Student: Which two sequences do we start from?

Tutor: The target is a Nudix hydrolase domain-containing protein from the Bacteroidota/Chlorobiota group, possibly one domain of it. The binder is a nanobody.

Target: MLSNDSIQHGYPRQTIHAAGGVVTYGQGSKQRLLIMFRRGVWDLPKGKVDPGETWAEAAIREVVEETGIAPPVICESIGLTQHQYHLDGQAIDKTTHWYWMEASLEELGQPQTEEGITELQWVSLREAHSLVGFDNLRLVLDAFGQKKWGDELITP

Starting nanobody: QVQLQESGGGLVMTGGSLRLSCAVSGRTFNLLGAAWFRQAPGKEREFVSGMRLDDGSTYSADSVKDRFTISRDKTKNTVYLQMNSLKPEDTAVYYCAAGQFSLRRYLLNERFIQYWGQGTQVTVSS

Predicted structure:
Amino acid sequence: MLSNDSIQHGYPRQTIHAAGGVVTYGQGSKQRLLIMFRRGVWDLPKGKVDPGETWAEAAIREVVEETGIAPPVICESIGLTQHQYHLDGQAIDKTTHWYWMEASLEELGQPQTEEGITELQWVSLREAHSLVGFDNLRLVLDAFGQKKWGDELITP
Amino acid sequence: QVQLQESGGGLVMTGGSLRLSCAVSGRTFNLLGAAWFRQAPGKEREFVSGMRLDDGSTYSADSVKDRFTISRDKTKNTVYLQMNSLKPEDTAVYYCAAGQFSLRRYLLNERFIQYWGQGTQVTVSS
């Protein structure tokens, strides 16, 4: 049985854009990635794009707001992920734009507790891959680790 | 990745003029905005003037908008601040700033500035 949104022409599909990043510090085997504990799950910093922002601007802003670190510098576009979910019978198509960013310091940060973020951690790529709570984040980390830069859907 | 180096500061009489320069070097192709900030003794650093590098549009703080002009020379990778009709309250260390933001609301806010120069002193005497 198809979802209500795929069958019903009277309900417009809503597209939400988000942006975020793989925020790194250090090089080679000492490189660390910033992850955050949000509402019981390890996540990468990301959030909704505001009116007038580019995807890249939103990515940097969300890192700063969610983690309190100094603004990291975008190095490469990794690509995008898409997923669909329902809210009150509406189909929501969410596209998240992912960037590799370098932090200037390996800061402790200040998690944005009003958004349910309670812990920040700098971990290796292997640790991040094991800890993050969503399969699409593992795709992002794989693309980052393989240096697969682009502006298209991230595929295995 | 990007280095900013200010020059052109110094001592000037009230009513005089100075032009500050900010040499921009390194991986500059990703920069989308540039700005000048200043910090007077005992005060917080404040926005002075900013520029979107993609279209060249500029904006300045109300206290300086009729007297100060930000500009750039793309061939020299240099950003300028022309300061006219200087007043004693313009005395401050002036900082060049740049980043991967073009929108006014981000360039106004030092929290989002990714690159800073070391600052150059401007002193305006009576």

Student: Where does the nanobody sit?

Tutor: On a patch of the target made of helix residues E57, I60, R61, V64 and E65, strand residues V73 and I74, and loop residues D50 to E53, P71 and P72. The binder reaches it almost entirely through CDR3, its longest loop. Every structure and every effect on binding here comes from a prediction model's scoring of the interface, not from measurement, so real binding is unknown.

Student: Trial 1 makes three CDR3 mutations: L103->D, F112->L and Y115->N. In the baseline, L103 packs against target E53 and E57 and its backbone hydrogen-bonds to E57. F112 covers R61 and V64, and Y115 rests on V73. How does the set do?

Tutor: It is disfavored by the calculation, so the baseline stays. D103 keeps the backbone bond, but its negative charge now lies close to E57, also negative, which probably hurts. L112 holds its contacts, while N115 loses V73. Nearby, binder F101 lets go of E57 and I60.

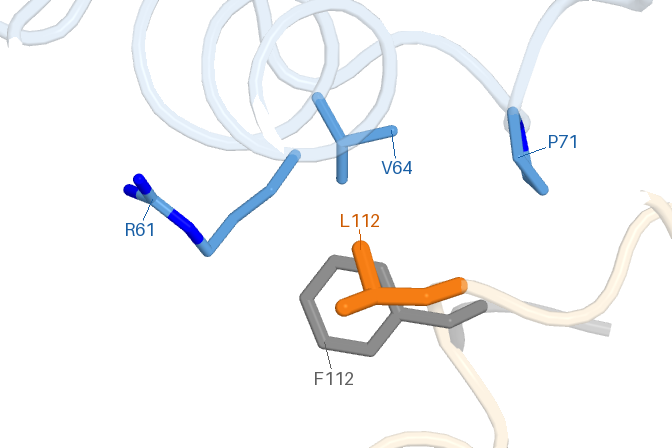
Close-up of F112->L near target R61, V64 and P71, with the old side chain gray, the new one orange and the target's residues blue. The close-ups each come from a single predicted structure, whose polar contacts are dashed; the text follows the consensus of the predictions, so the two can differ.

Student: Trial 2 has Q100->L, F112->M and Y115->L. Q100 packs on I60, V73 and I74, and its side chain hydrogen-bonds to the backbone of I74. F112 and Y115 are as before. Does more grease help?

Tutor: This set is strongly disfavored, and the baseline is unchanged. The model finds no placement it trusts, so there are no new contacts to read. One likely factor is that L100 cannot make the side-chain hydrogen bond that Q100 made.

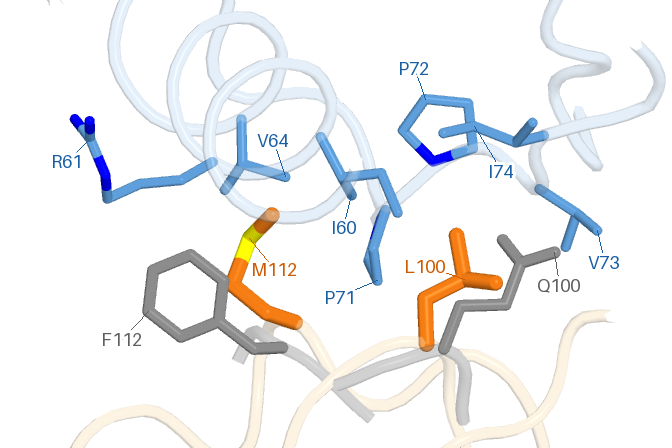
Close-up of F112->M and Q100->L, laid onto the earlier design's pose, with target I60, R61, V64, P71, P72, V73 and I74.

Student: In trial 3 the mutations are F101->N, R105->K and I113->L. F101 packs on E57 and I60, the R105 side chain hydrogen-bonds to the backbone of P51, and I113 only grazes P71.

Tutor: The calculation strongly disfavors the trio, and the baseline holds. N101 still meets E57 but loses I60, K105 gives up P51 for a marginal touch on D50, and L113 grazes P71 as before. Polar asparagine is probably a poor partner for greasy I60.

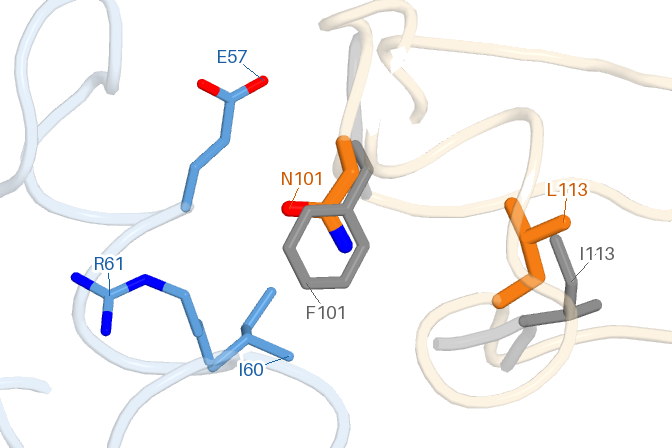
Close-up of F101->N and I113->L with target E57, I60 and R61.

Student: Trial 4 pairs F101->L with F112->Y. The old residues touch E57 and I60 from 101, and R61 and V64 from 112.

Tutor: Here the pair is favored, and it becomes the new baseline. L101 and Y112 touch the same target residues as the phenylalanines did, so the contacts don't explain the gain, nor can it be divided between the two.

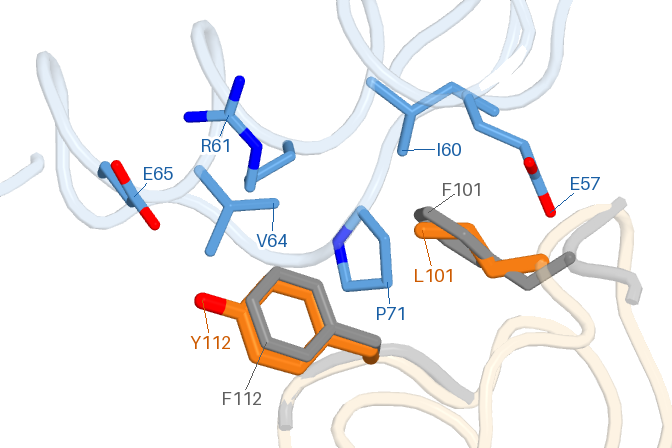
Close-up of F112->Y and F101->L with target E57, I60, R61, V64, E65 and P71.

Student: Trial 5 builds on that with L53->W in CDR2, plus L101->M and L108->G in CDR3. L101 packs on E57 and I60; the other two have no steady contact with the target.

Tutor: Favored again, and all three mutations carry forward. M101 keeps both E57 and I60, and W53 and G108 still touch nothing steadily. M101 is flexible and nonpolar, which suits I60, but the contacts don't show where the improvement comes from.

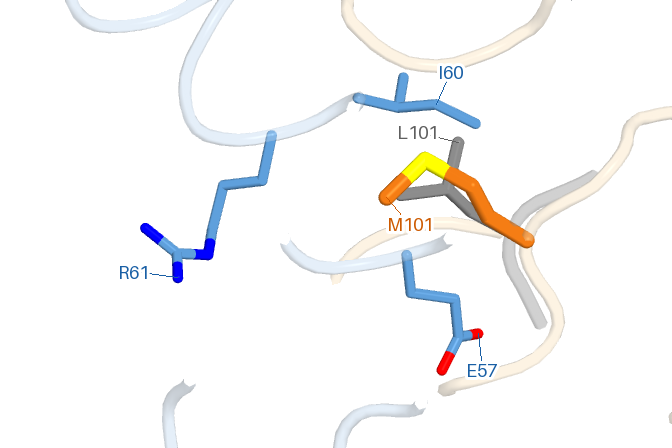
Close-up of L101->M with target E57, I60 and R61.

Student: Trial 6 tries S102->N, R111->P and I113->V. S102 hydrogen-bonds to E57 through both its backbone and its side chain, R111 packs on V64, and I113 grazes P71.

Tutor: That combination is strongly disfavored, and the baseline stays put. N102 retains only the backbone bond, P111 loses V64, and V113 still grazes P71. Binder L103 also loses its packing on E53 and its bond to E57, and Y106 its hydrogen bond to R61. Proline is rigid, so it may be reshaping the loop.

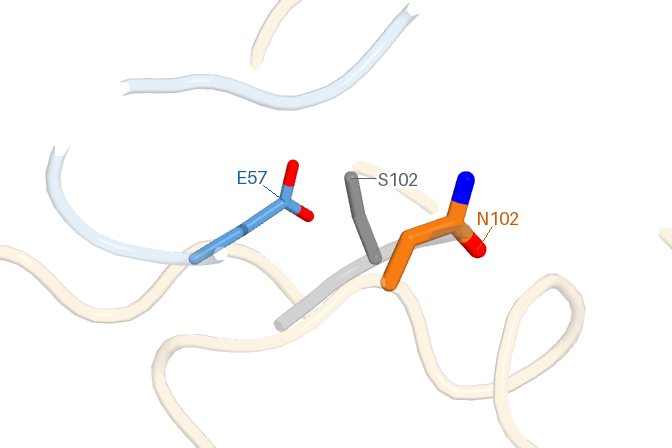
Close-up of S102->N with target E57.

Student: Next, trial 7: L103->F, R105->Y and Y112->V. At this point L103 packs on G52 and E53 and its backbone bonds to E57, R105 bonds to the backbone of P51, and Y112 covers R61 and V64.

Tutor: Strongly disfavored, with no change of baseline. V112 keeps its two contacts and Y105 finds E53 and R61, but F103 has no steady contact and binder Y106 loses R61. Phenylalanine is bulkier than leucine and may not fit at 103.

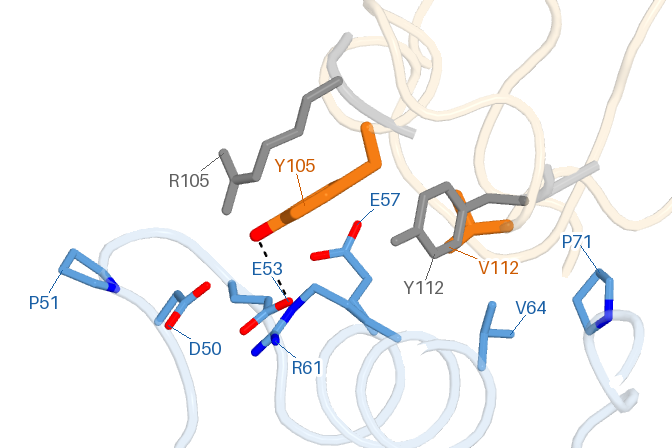
Close-up of R105->Y and Y112->V with target D50, P51, E53, E57, R61, V64 and P71.

Student: Trial 8 moves to CDR1, with N30->S, L32->K and A34->S. Only N30 comes near the target, brushing I74.

Tutor: The calculation favors this set, which becomes the baseline. None of the three new residues touches the target steadily. Instead, binder L103 and Y106 now pack on E57, so any benefit is probably indirect.

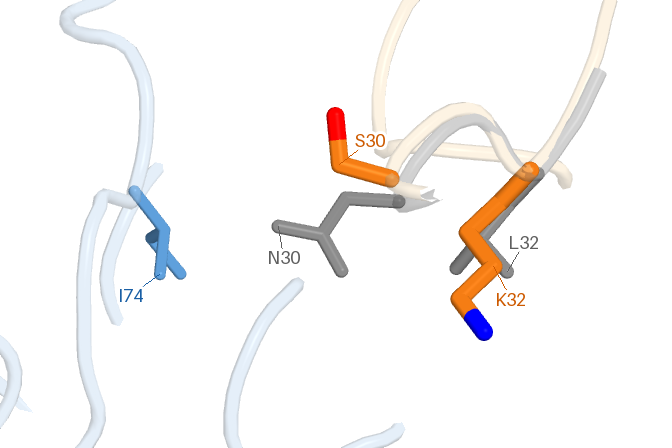
Close-up of N30->S and L32->K with target I74.

Student: Trial 9 puts valine at two CDR3 positions, Q114->V and Y115->V. Q114 packs on P71 and V73 and its side chain hydrogen-bonds to the backbone of P72; Y115 packs on V73.

Tutor: Both together are strongly disfavored, so the baseline remains. V114 just grazes P71 and V115 loses V73. Q100 and M101 pick up some contacts, but L103 loses E57 and R105 loses P51. Valine is smaller than either old residue and has no side-chain group to hydrogen-bond, which likely matters.

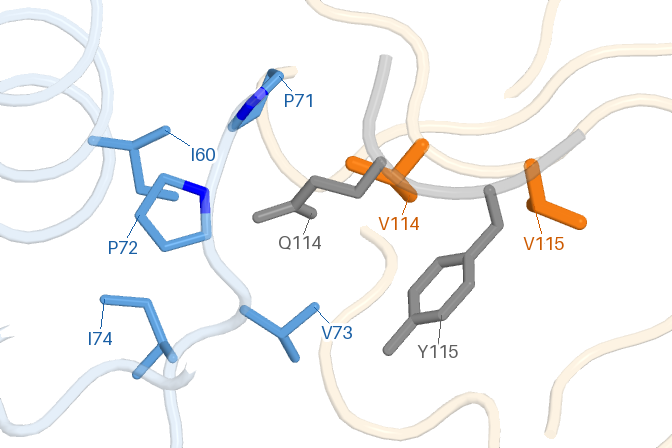
Close-up of Q114->V and Y115->V with target I60, P71, P72, V73 and I74.

Student: In trial 10 we have D54->E in CDR2, M101->F and Y112->F. D54 touches nothing steadily, M101 packs on E57 and I60, and Y112 packs on R61 and V64 and hydrogen-bonds to E65.

Tutor: It is strongly disfavored, and the baseline survives. The whole pose shifts: F101 moves to R61, V64 and P71, while F112 lands on V64, I69, A70 and P71. F112 lacks the hydroxyl of tyrosine, so it cannot bond to E65, a plausible part of the loss.

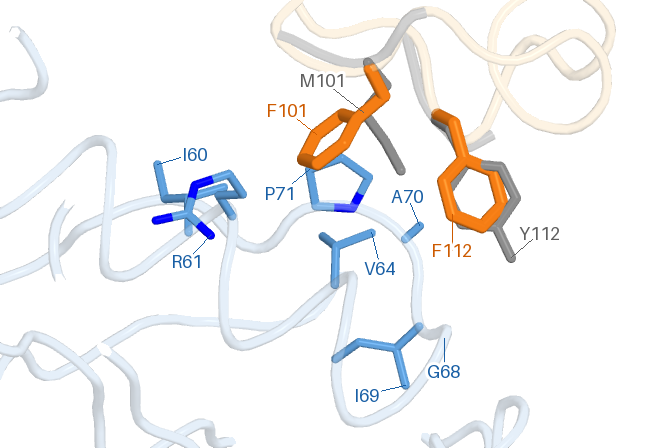
Close-up of Y112->F and M101->F, with the old binder laid onto the new pose, and target I60, R61, V64, G68, I69, A70 and P71.

Student: Trial 11 combines L103->R, I113->Y and Q114->R. L103 packs on E53 and E57 and its backbone bonds to E57, I113 grazes P71, and Q114 holds P71, P72 and V73. Could arginine pair with those glutamates?

Tutor: The prediction doesn't bear that out: the set is strongly disfavored and the baseline stays. No reliable pose emerges, so contacts can't say why. Large, charged R114 probably suits the prolines and V73 poorly.

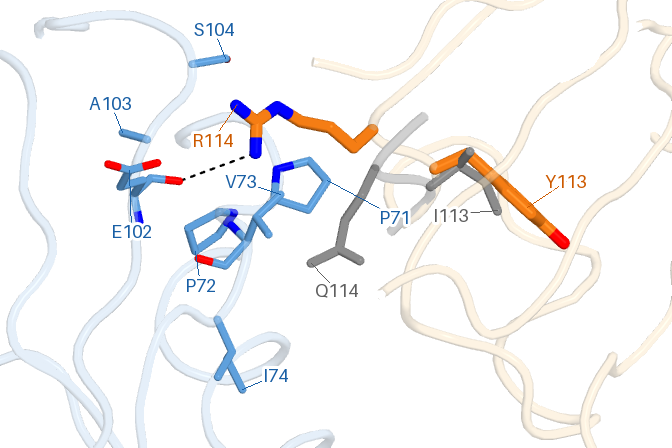
Close-up of Q114->R and I113->Y with target P71, P72, V73, I74, E102, A103 and S104.

Student: Trial 12 is L103->F with Y112->R. L103 sits on E53 and E57, and Y112 on R61, V64 and E65.

Tutor: Strongly disfavored; the baseline is kept. The model can't place this variant confidently either. R112 would bring positive charge toward R61, also positive, a likely problem.

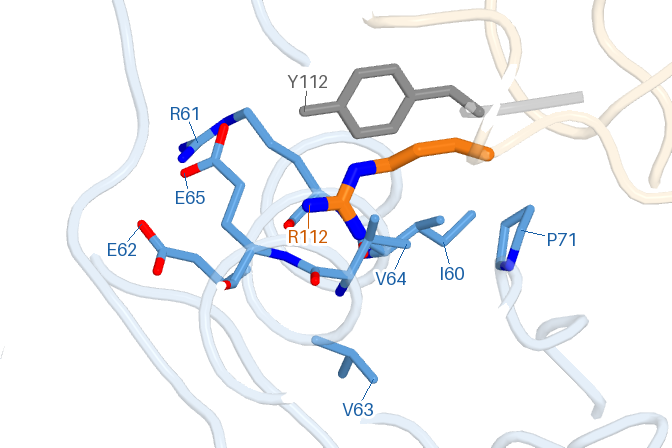
Close-up of Y112->R, laid onto the earlier design's pose, with target I60, R61, E62, V63, V64, E65 and P71.

Student: Trial 13 offers L103->R, R111->H and Q114->Y. The old residues touch E53 and E57 from 103, V64 from 111, and P71, P72 and V73 from 114.

Tutor: The trio is strongly disfavored, leaving the baseline alone. Again the pose is too uncertain to read contacts from. Tyrosine is much bulkier than glutamine, so crowding at 114 is one possibility.

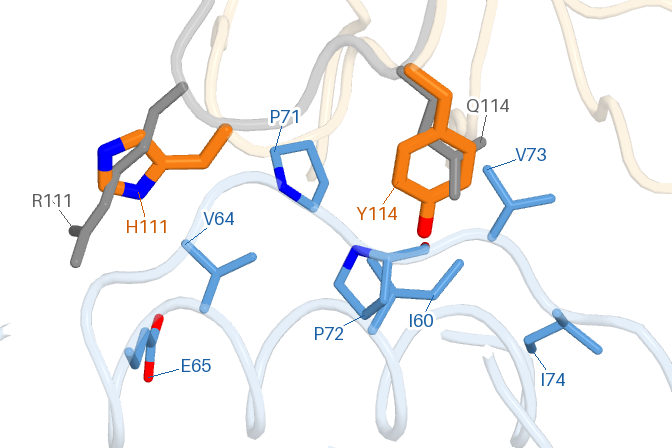
Close-up of Q114->Y and R111->H, laid onto the earlier design's pose, with target I60, V64, E65, P71, P72, V73 and I74.

Student: For trial 14, Y112->I goes with Q114->R. That replaces the residue on R61, V64 and E65 and the one on P71, P72 and V73.

Tutor: Also strongly disfavored, and the baseline doesn't move. There is no dependable pose. I112 is nonpolar and can't replace the hydrogen bond to E65, which may contribute.

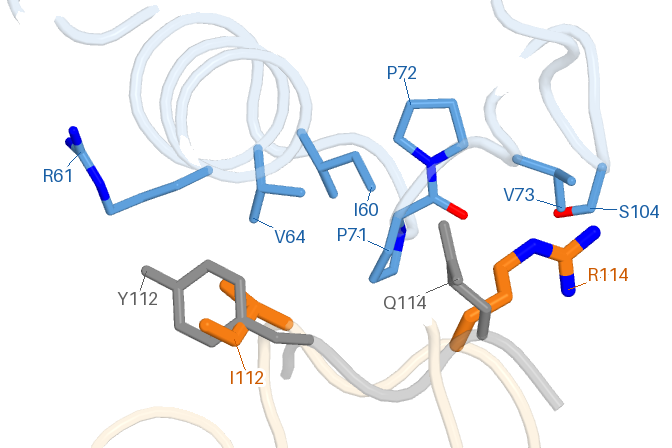
Close-up of Q114->R and Y112->I with target I60, R61, V64, P71, P72, V73 and S104.

Student: Trial 15 has S102->Q, L103->F and Y112->K. S102 and L103 both bond to E57 through their backbones, L103 also packs on E53 and E57, and Y112 meets R61, V64 and E65.

Tutor: The calculation strongly disfavors it, and the baseline stands. The model settles on no clear pose. K112, like R61, is positively charged, so repulsion is a reasonable suspicion.

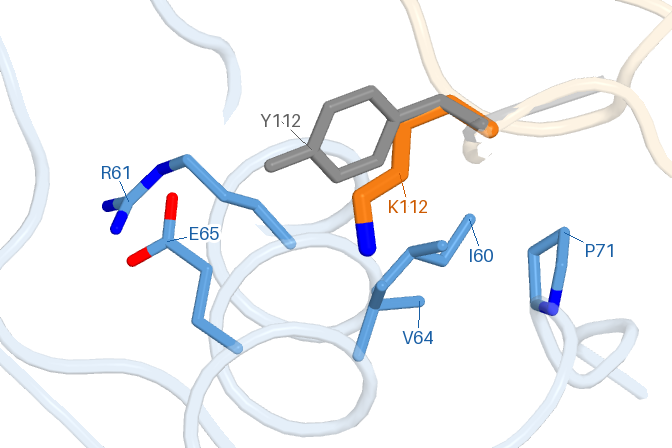
Close-up of Y112->K, laid onto the earlier design's pose, with target I60, R61, V64, E65 and P71.

Student: So which design is the overall best?

Tutor: The one from trial 8, strongly favored over the start. It carries N30->S, L32->K, A34->S, L53->W, F101->M, L108->G and F112->Y.

Final nanobody: QVQLQESGGGLVMTGGSLRLSCAVSGRTFSLKGSAWFRQAPGKEREFVSGMRWDDGSTYSADSVKDRFTISRDKTKNTVYLQMNSLKPEDTAVYYCAAGQMSLRRYLGNERYIQYWGQGTQVTVSS

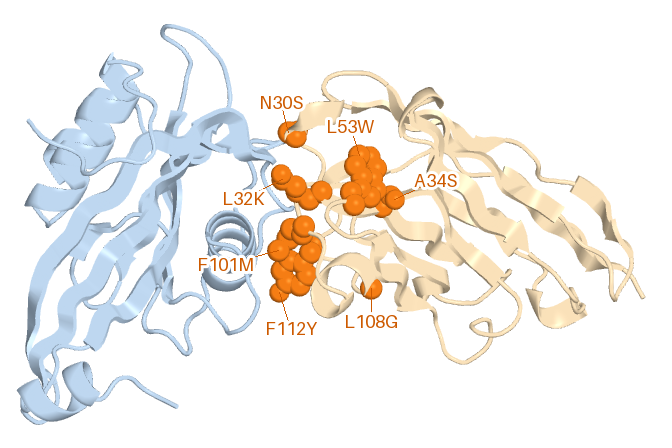
The whole final complex, target pale blue and binder pale orange, with the side chains that differ from the start as orange spheres.

Student: What does this target want from a binder?

Tutor: The predictions favor a CDR3 that matches each part of the patch. Position 112 does best as tyrosine, which covers R61 and V64 and reaches E65; aliphatic, basic and plain phenylalanine replacements all sit in disfavored sets. Position 101 wants a flexible nonpolar chain such as methionine against E57 and I60. Position 103 wants leucine beside E53 and E57: aspartate, arginine and phenylalanine all fare badly there.

Student: And the rest of the loop?

Tutor: Keep glutamine at 100 and 114, where the side chains pack and also hydrogen-bond to the target's backbone at I74 and P72. Keep tyrosine at 115 for V73, serine at 102 by E57, and arginine at 105 for P51 and at 111 for V64. Y106, never mutated, links E53, E57 and R61. Avoid negative charge near E57, positive charge near R61, and bulk or charge at 114. Since every trial changed several residues at once, these are leanings, not proof about any single mutation.